User: A tyrosine sits on a helix of the ABM domain-containing protein from Roseobacteraceae, offering a binder both an aromatic face and a hydroxyl. What does a nanobody need to suit the surface around it?

Target: MKDIVAKTEPITIVVQFQTKPGQQDHAKEVVNRILRDVLAEEGNVNVQMFQDPDDPTKFLFIETFVSKAAETAHTQTPHMQRFYQEIAEPLDGESTLAYWRPYGLFEGAGARTVDFDLPN

Starting nanobody: QVQLAESGGGLVQPGGSLRLSCSASGGLNSFNRVGWYRQAPGKQRELVASISNSNPSKTNYADSVKGRFTISRDNVEKRVYLEMNNLKPEDTAVYYCNARLLDGEYWGQGTQVTVSS

Predicted complex (target, then binder):
Amino acid sequence: MKDIVAKTEPITIVVQFQTKPGQQDHAKEVVNRILRDVLAEEGNVNVQMFQDPDDPTKFLFIETFVSKAAETAHTQTPHMQRFYQEIAEPLDGESTLAYWRPYGLFEGAGARTVDFDLPN
Amino acid sequence: QVQLAESGGGLVQPGGSLRLSCSASGGLNSFNRVGWYRQAPGKQRELVASISNSNPSKTNYADSVKGRFTISRDNVEKRVYLEMNNLKPEDTAVYYCNARLLDGEYWGQGTQVTVSS
């Protein structure tokens, strides 16, 4: 696994979806149940999660993997299989999925941070 | 584990019709898009048609099948169908059901469609 991942280029996926009205907290709970397992995947680089500031039903996830093979393996994990079954209920309409080649990932040198707690 | 199953393939004469059916072991309702792809020998797999589960009027077709093929969803039977009319020899291929949810993608084993006189 490690040797295969080291020989391929990183990939970023950009996922947008919307929930049914009033189902945004349900969708967050479904996501929260798998976040630790996703972050623990050998091929995961990071996960960024966003919610529209004006419409709480709209979400954007940006996820980077060490390779396309790692992203494919991610979709095949037991935790993602359960996630796909559970997330279908709160979803409304089609999601979008785009693939990007990560060009850079950098942290600012400023004195401030924005911290988020991992869910239980 | 999600498993997709296709049915309805076979041998037909040019100008004939077939209806393909796709189902999933847990139902297709958990997927936001379901579609049909085909692969002829020595060719790349290509999209034939797809349909949104949340909005069945949102369909997409390959140019080569527009007006001849119709994709539809039956929420009662929890199946997705591909109605193929006016079949041509160039439609000969293995047809695969595909289902998508977010970044998840699943494929069936395929069903053979052969159009020959």

Reply: That tyrosine is target Y84, in a site made of helices, strands and a loop. The starting nanobody has no reliably predicted placement on the target. Every structure here is a prediction, and every change in binding is computed from those structures rather than measured. Each round is compared with the baseline, the best design so far, and residues are numbered sequentially along each chain, not by an antibody scheme.

User: What do S30Y in the binder's CDR1 and D103F in its CDR3 do?

Reply: Predicted binding is weaker. Two small polar side chains become aromatic, but neither design can be placed with confidence, so no contact explains the loss.

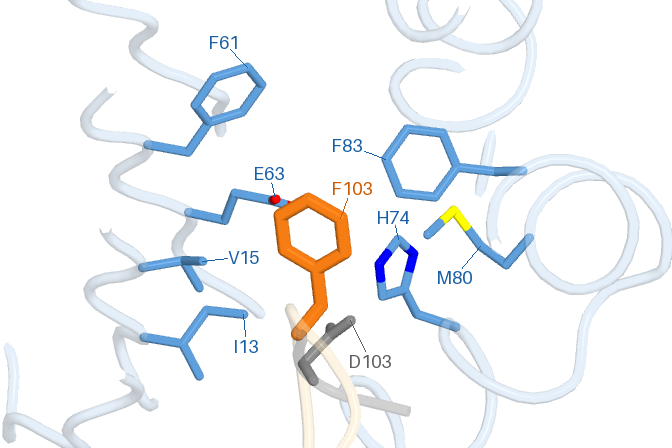
D103F near target I13, V15, H74 and F83, with the old side chain gray, the new one orange and target residues blue. Only one of the repeated predictions is pictured each time, with dashes for its possible hydrogen bonds; some don't hold up in repeat predictions, and the text doesn't count them.

User: How about S52A in CDR2 with G104K in CDR3?

Reply: The pair is predicted to be roughly neutral. Removing a hydroxyl and adding a long, positive side chain leaves the placement uncertain, and the start remains the baseline.

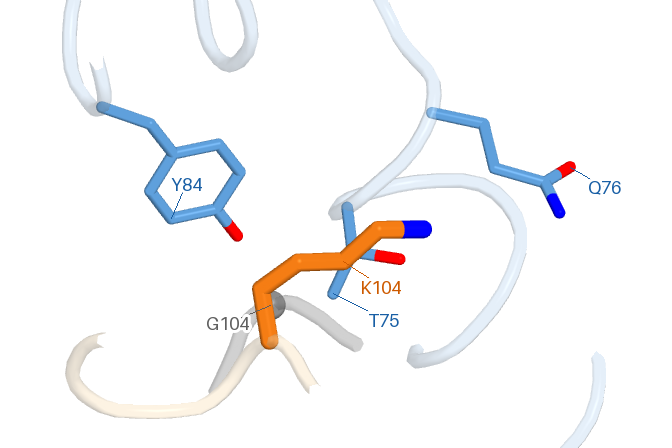
G104K with target T75, Q76 and Y84.

User: And S30I with D103V?

Reply: This is computed to be unfavorable. Both new residues are branched and hydrophobic, yet the added nonpolar surface brings no dependable binding geometry.

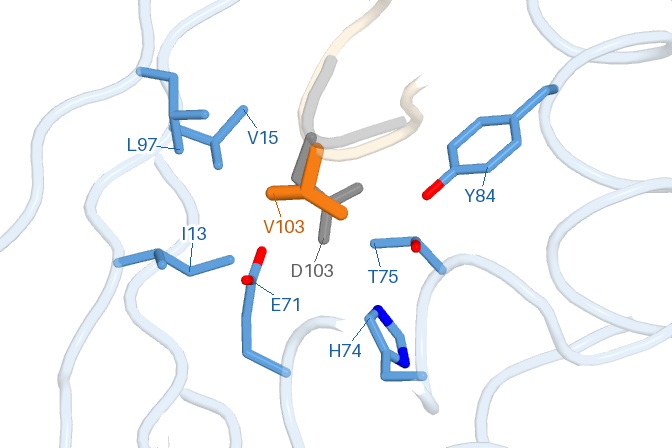
D103V among target I13, V15, E71, Y84 and L97.

User: What happens with N32L in CDR1 and D103H?

Reply: The substitutions are predicted to be deleterious. An amide gives way to a hydrocarbon and an acid to an imidazole, with the docking still too uncertain to interpret.

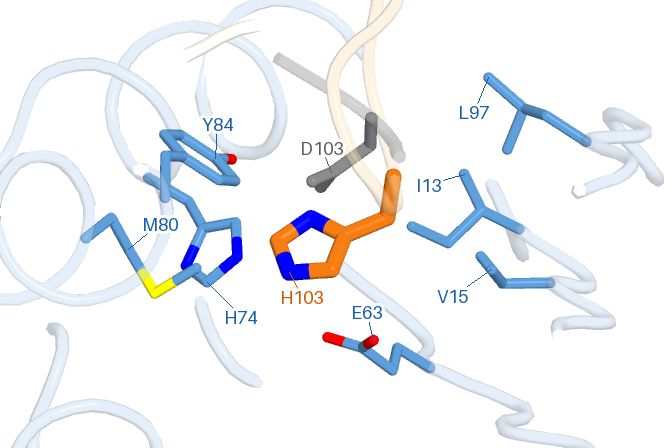
D103H with target E63, H74, M80 and Y84.

User: What about S30R and D103Y?

Reply: Again, predicted binding is weaker. The loops gain a positive charge and lose a negative one, but there are no trustworthy contacts to say why that hurts.

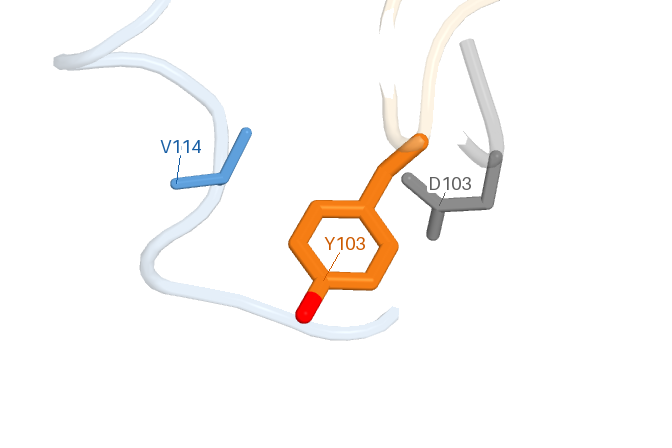
D103Y near target V114, with the old binder superimposed on the new pose.

User: And L101E with D103G, both in CDR3?

Reply: The combination is computed to be unfavorable, so the start is still the baseline. The acid effectively moves two positions along the loop at the expense of a leucine, and the placement stays unresolved.

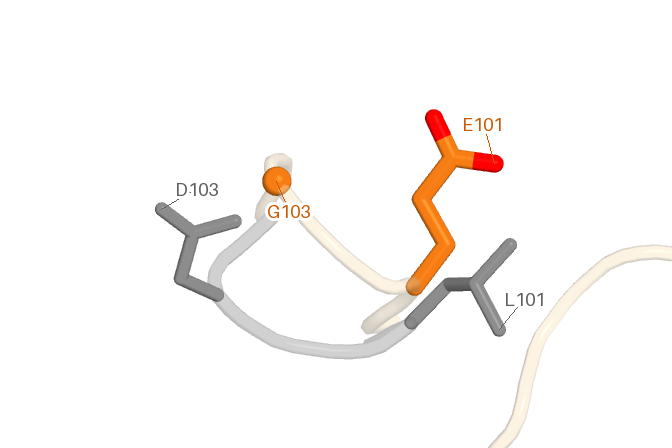
D103G and L101E, with the old binder laid onto the new pose and no target residue near enough to draw.

User: What comes of N32Y with G104A?

Reply: The modelled interface improves, and this becomes the baseline. The nanobody now has a credible placement, in which binder A104 rests against target Y84 and binder Y32 just grazes the same residue. Alanine offers the ring a methyl group and may also restrain a loop that glycine leaves flexible. Since the substitutions arrive together, neither can take sole credit.

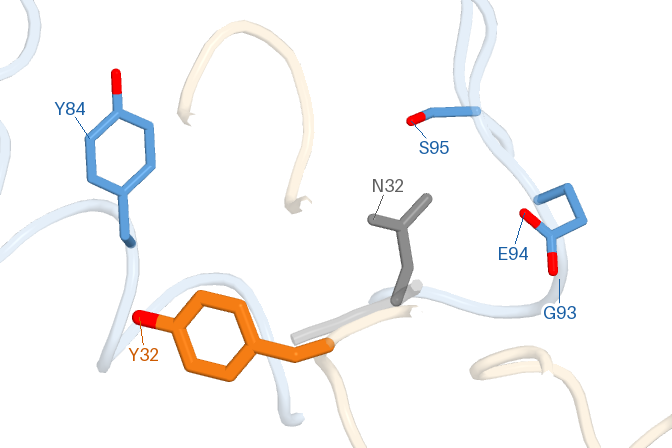
N32Y with target Y84, G93, E94 and S95.

User: On that baseline, what do L28I, S30M, R100G and L101I do?

Reply: Predicted binding is much stronger, and all four are carried forward. The nanobody shifts on the target. Binder M30 lies against target Y84 and Q85, where serine has no lasting contact. Binder I101 keeps leucine's contact with target Y84 and also reaches A88 and L91. Positions 28 and 100 make no consistent contact before or after.

Elsewhere, binder Y32 settles against target G93 and E94, while binder F31 leaves target A88. Fuller hydrophobic coverage around Y84 is a plausible reason for the gain, and G100 may help CDR3 adjust, but the contributions cannot be separated.

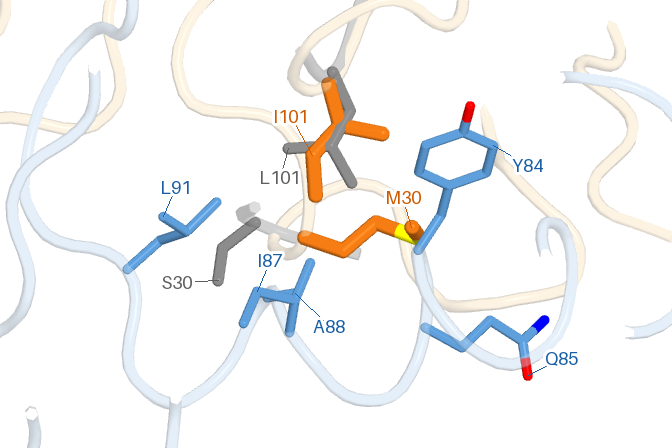
L101I and S30M with target Y84, Q85, I87, A88 and L91.

User: How does the round with I28L, M30T, Y32N and G100R go?

Reply: The modelled interface deteriorates sharply. Binder T30 keeps target Q85 but lacks methionine's contact with Y84. Binder N32 still touches target G93 and forms hydrogen bonds to its backbone and to S95, but gives up the packing against E94. Binder R100 only brushes E94, and position 28 still has no steady partner.

Binder I101 also loses target A88 and L91, and binder Q1 loses target Q81. Binder L102 gains target I87, while binder D103 gains a hydrogen bond to target H74 but approaches the similarly charged E63. The new hydrogen bonds apparently cannot offset the lost packing and possible repulsion.

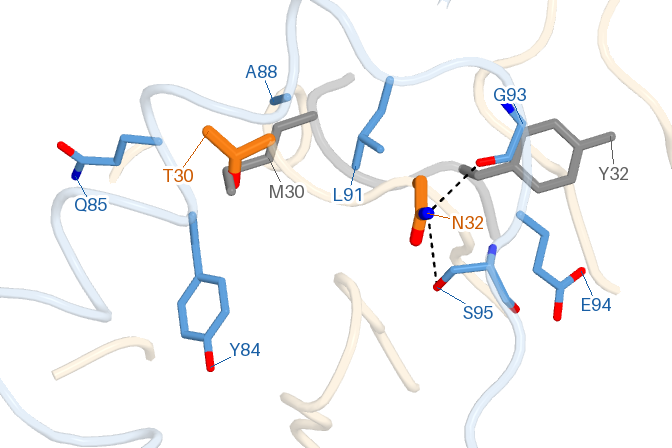
Y32N and M30T with target Y84, Q85, G93, E94 and S95.

User: What about G26S, Y32N, I101V and D103M?

Reply: They are predicted to be strongly deleterious, and the nanobody can no longer be placed reliably. In the baseline, binder G26 skims target Q85, Y32 covers the target's G93 and E94, and I101 meets its Y84, A88 and L91. Binder D103 sits against target I13 and L97 and hydrogen bonds to Y84, though close to the negative E71. Methionine would remove that charge conflict but also the hydrogen bond, while asparagine and valine offer less packing surface. Any of these losses could matter.

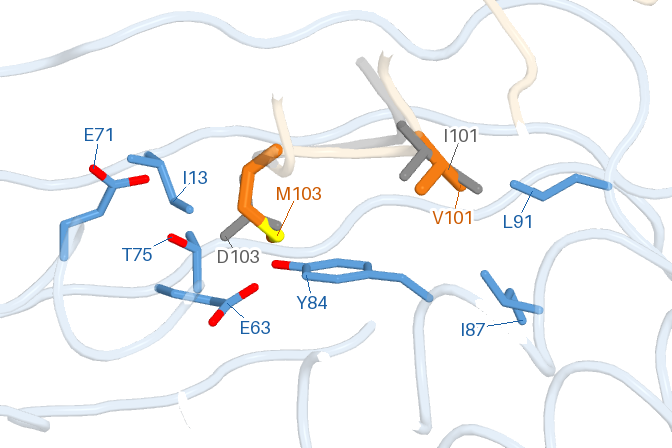
D103M and I101V with target I13, E71, Y84 and L91.

User: And R33E with L102G?

Reply: Predicted binding is far weaker, with no convincing docking left. Baseline R33 forms a salt bridge with target E94, which a glutamate would be expected to repel. Binder L102 nestles among target V15, F17, F83 and L91, a hydrophobic pocket that glycine has no side chain to fill. Either substitution could account for the drop.

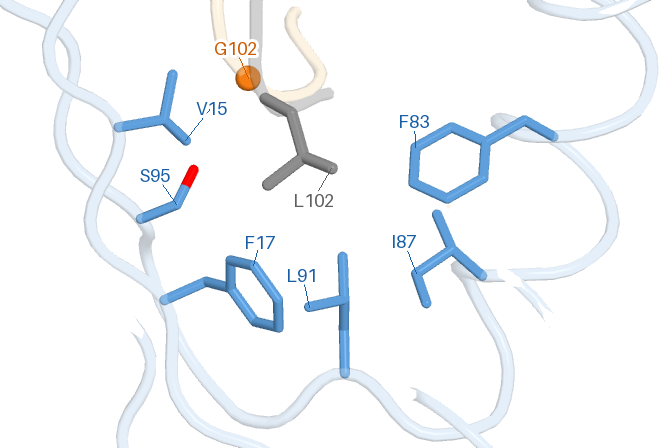
L102G with target V15, F17, F83 and L91, the variant superimposed on the earlier design's pose.

User: What do I101T and Y106L do?

Reply: This pair is computed to be highly unfavorable, and the placement becomes uncertain. Threonine puts a hydroxyl where binder I101 meets the largely nonpolar target Y84, A88 and L91. Leucine's side chain cannot form a hydrogen bond like the one between binder Y106 and target Q81. Each position seems to receive chemistry poorly matched to its neighbors.

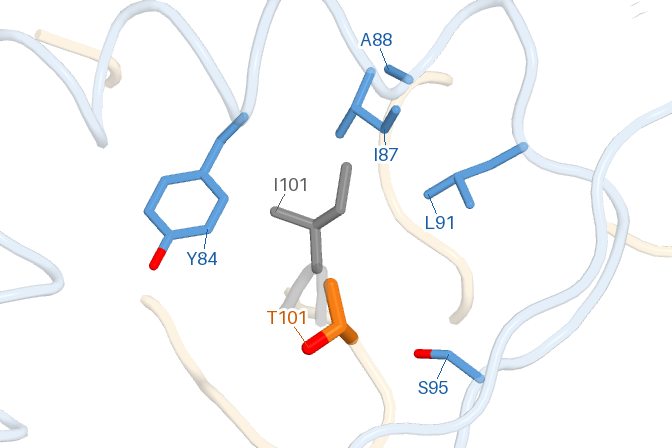
I101T with target Y84, A88 and L91, the variant laid onto the earlier design's pose.

User: How about I28M with Y32T?

Reply: The modelled interface deteriorates, so the baseline stays. Position 28 has no stable contact with either side chain. Binder T32 only grazes target L91 and G93, whereas tyrosine lies against G93 and E94. The salt bridge from binder R33 to target E94 disappears too, as does the contact of binder Q1 with target Q81. The large ring may therefore help hold its neighbor in position as well as cover the loop.

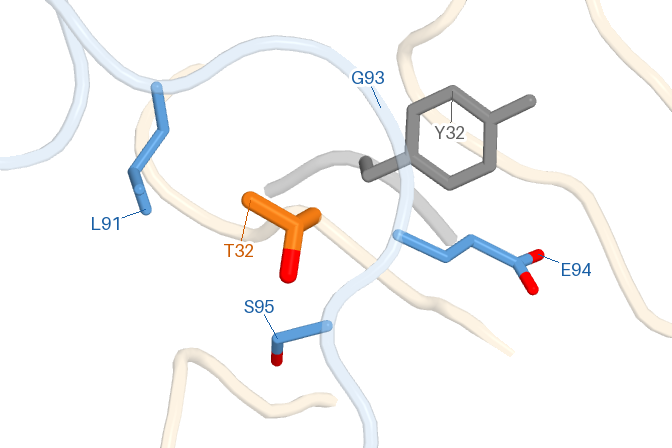
Y32T with target L91, G93, E94 and S95.

User: What happens with S52T and S57P, both in CDR2?

Reply: They are predicted to be beneficial, and both join the baseline. Neither position touches the target consistently before or after, so contacts do not explain the gain. Proline and branched threonine might stiffen CDR2, but that is conjecture.

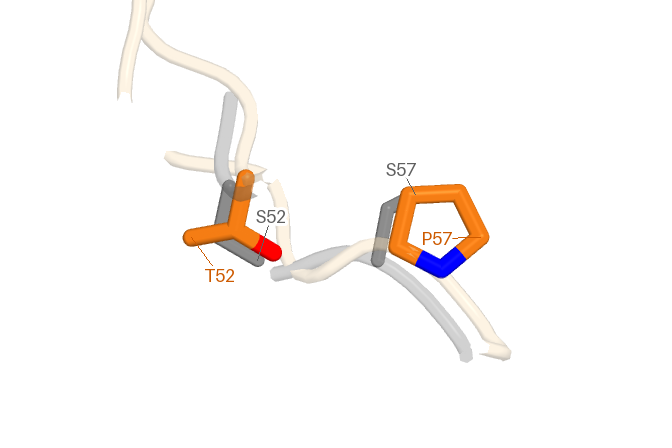
S52T and S57P, with no target residue close enough to draw.

User: And Y32H with R33N?

Reply: Predicted binding is much weaker. Binder H32 keeps only a glancing contact with target G93 in place of tyrosine's packing against G93 and E94. Binder N33 loses the salt bridge to E94 and finds no steady replacement. Together they appear to loosen CDR1's hold on this target loop.

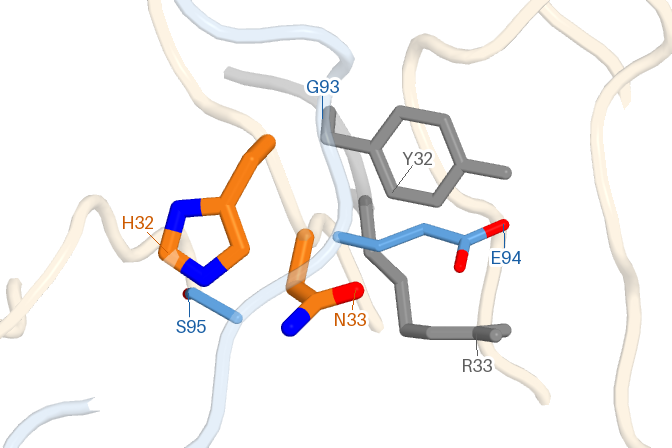
Y32H and R33N with target G93, E94 and S95.

User: What about Y32N with A104P?

Reply: The result is computed to be very unfavorable, and no reliable placement remains. Asparagine removes the ring that covers target G93 and E94, while proline may distort the backbone where binder A104 meets target Y84. The effects cannot be told apart, and neither substitution is kept.

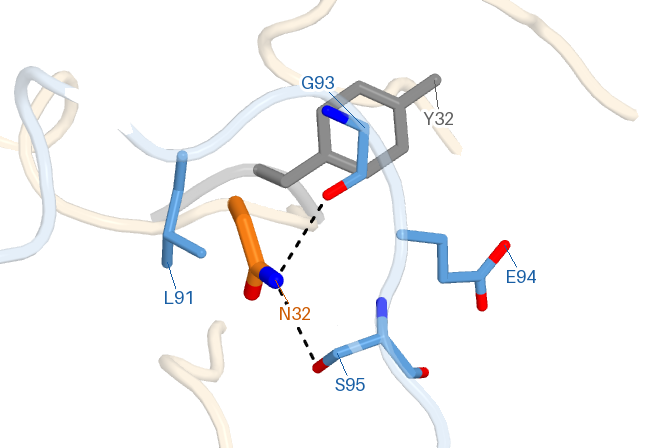
Y32N with target L91, G93, E94 and S95.

User: Which design is best overall?

Reply: It is the one carrying L28I, S30M, N32Y, S52T, S57P, R100G, L101I and G104A. Its predicted binding is far stronger than the start's, though confidence in the modelled interface is only moderate.

Final nanobody: QVQLAESGGGLVQPGGSLRLSCSASGGINMFYRVGWYRQAPGKQRELVASITNSNPPKTNYADSVKGRFTISRDNVEKRVYLEMNNLKPEDTAVYYCNAGILDAEYWGQGTQVTVSS

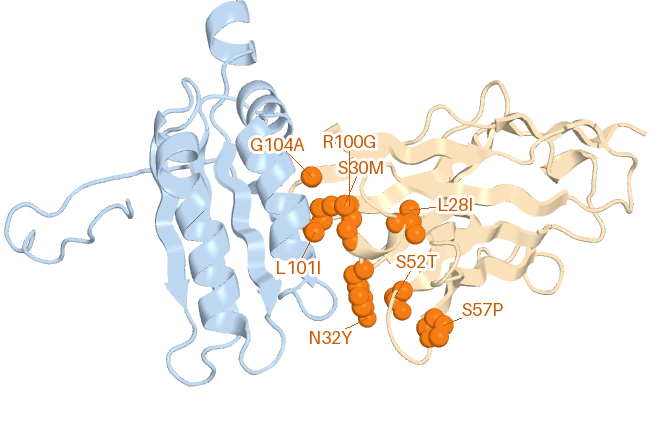
The whole final complex, with the target pale blue, the binder pale orange and side chains that differ from the start as orange spheres.

User: So what does this target want from a binder?

Reply: The predictions favor surrounding target Y84 with nonpolar side chains, here binder M30, I101 and A104, with a hydrogen bond from D103. Nearby, they favor a leucine at binder 102 in the pocket of target V15, F17, F83 and L91. On the target loop, they favor binder Y32 over G93 and E94, and a positive R33 paired with E94. Target Q81 adds hydrogen bonds with binder Y106 and the backbone of V2, plus contact with Q1. Away from the interface, T52 and P57 are favored as a pair.

The predictions argue against smaller residues at binder 32, a neutral or negative one at 33, less hydrophobic bulk at 30, 101 or 102, and proline at 104. Every variant replacing D103 also fares worse, despite that residue's closeness to target E71 in the final model. All these substitutions come in groups, so each single-position preference remains an inference.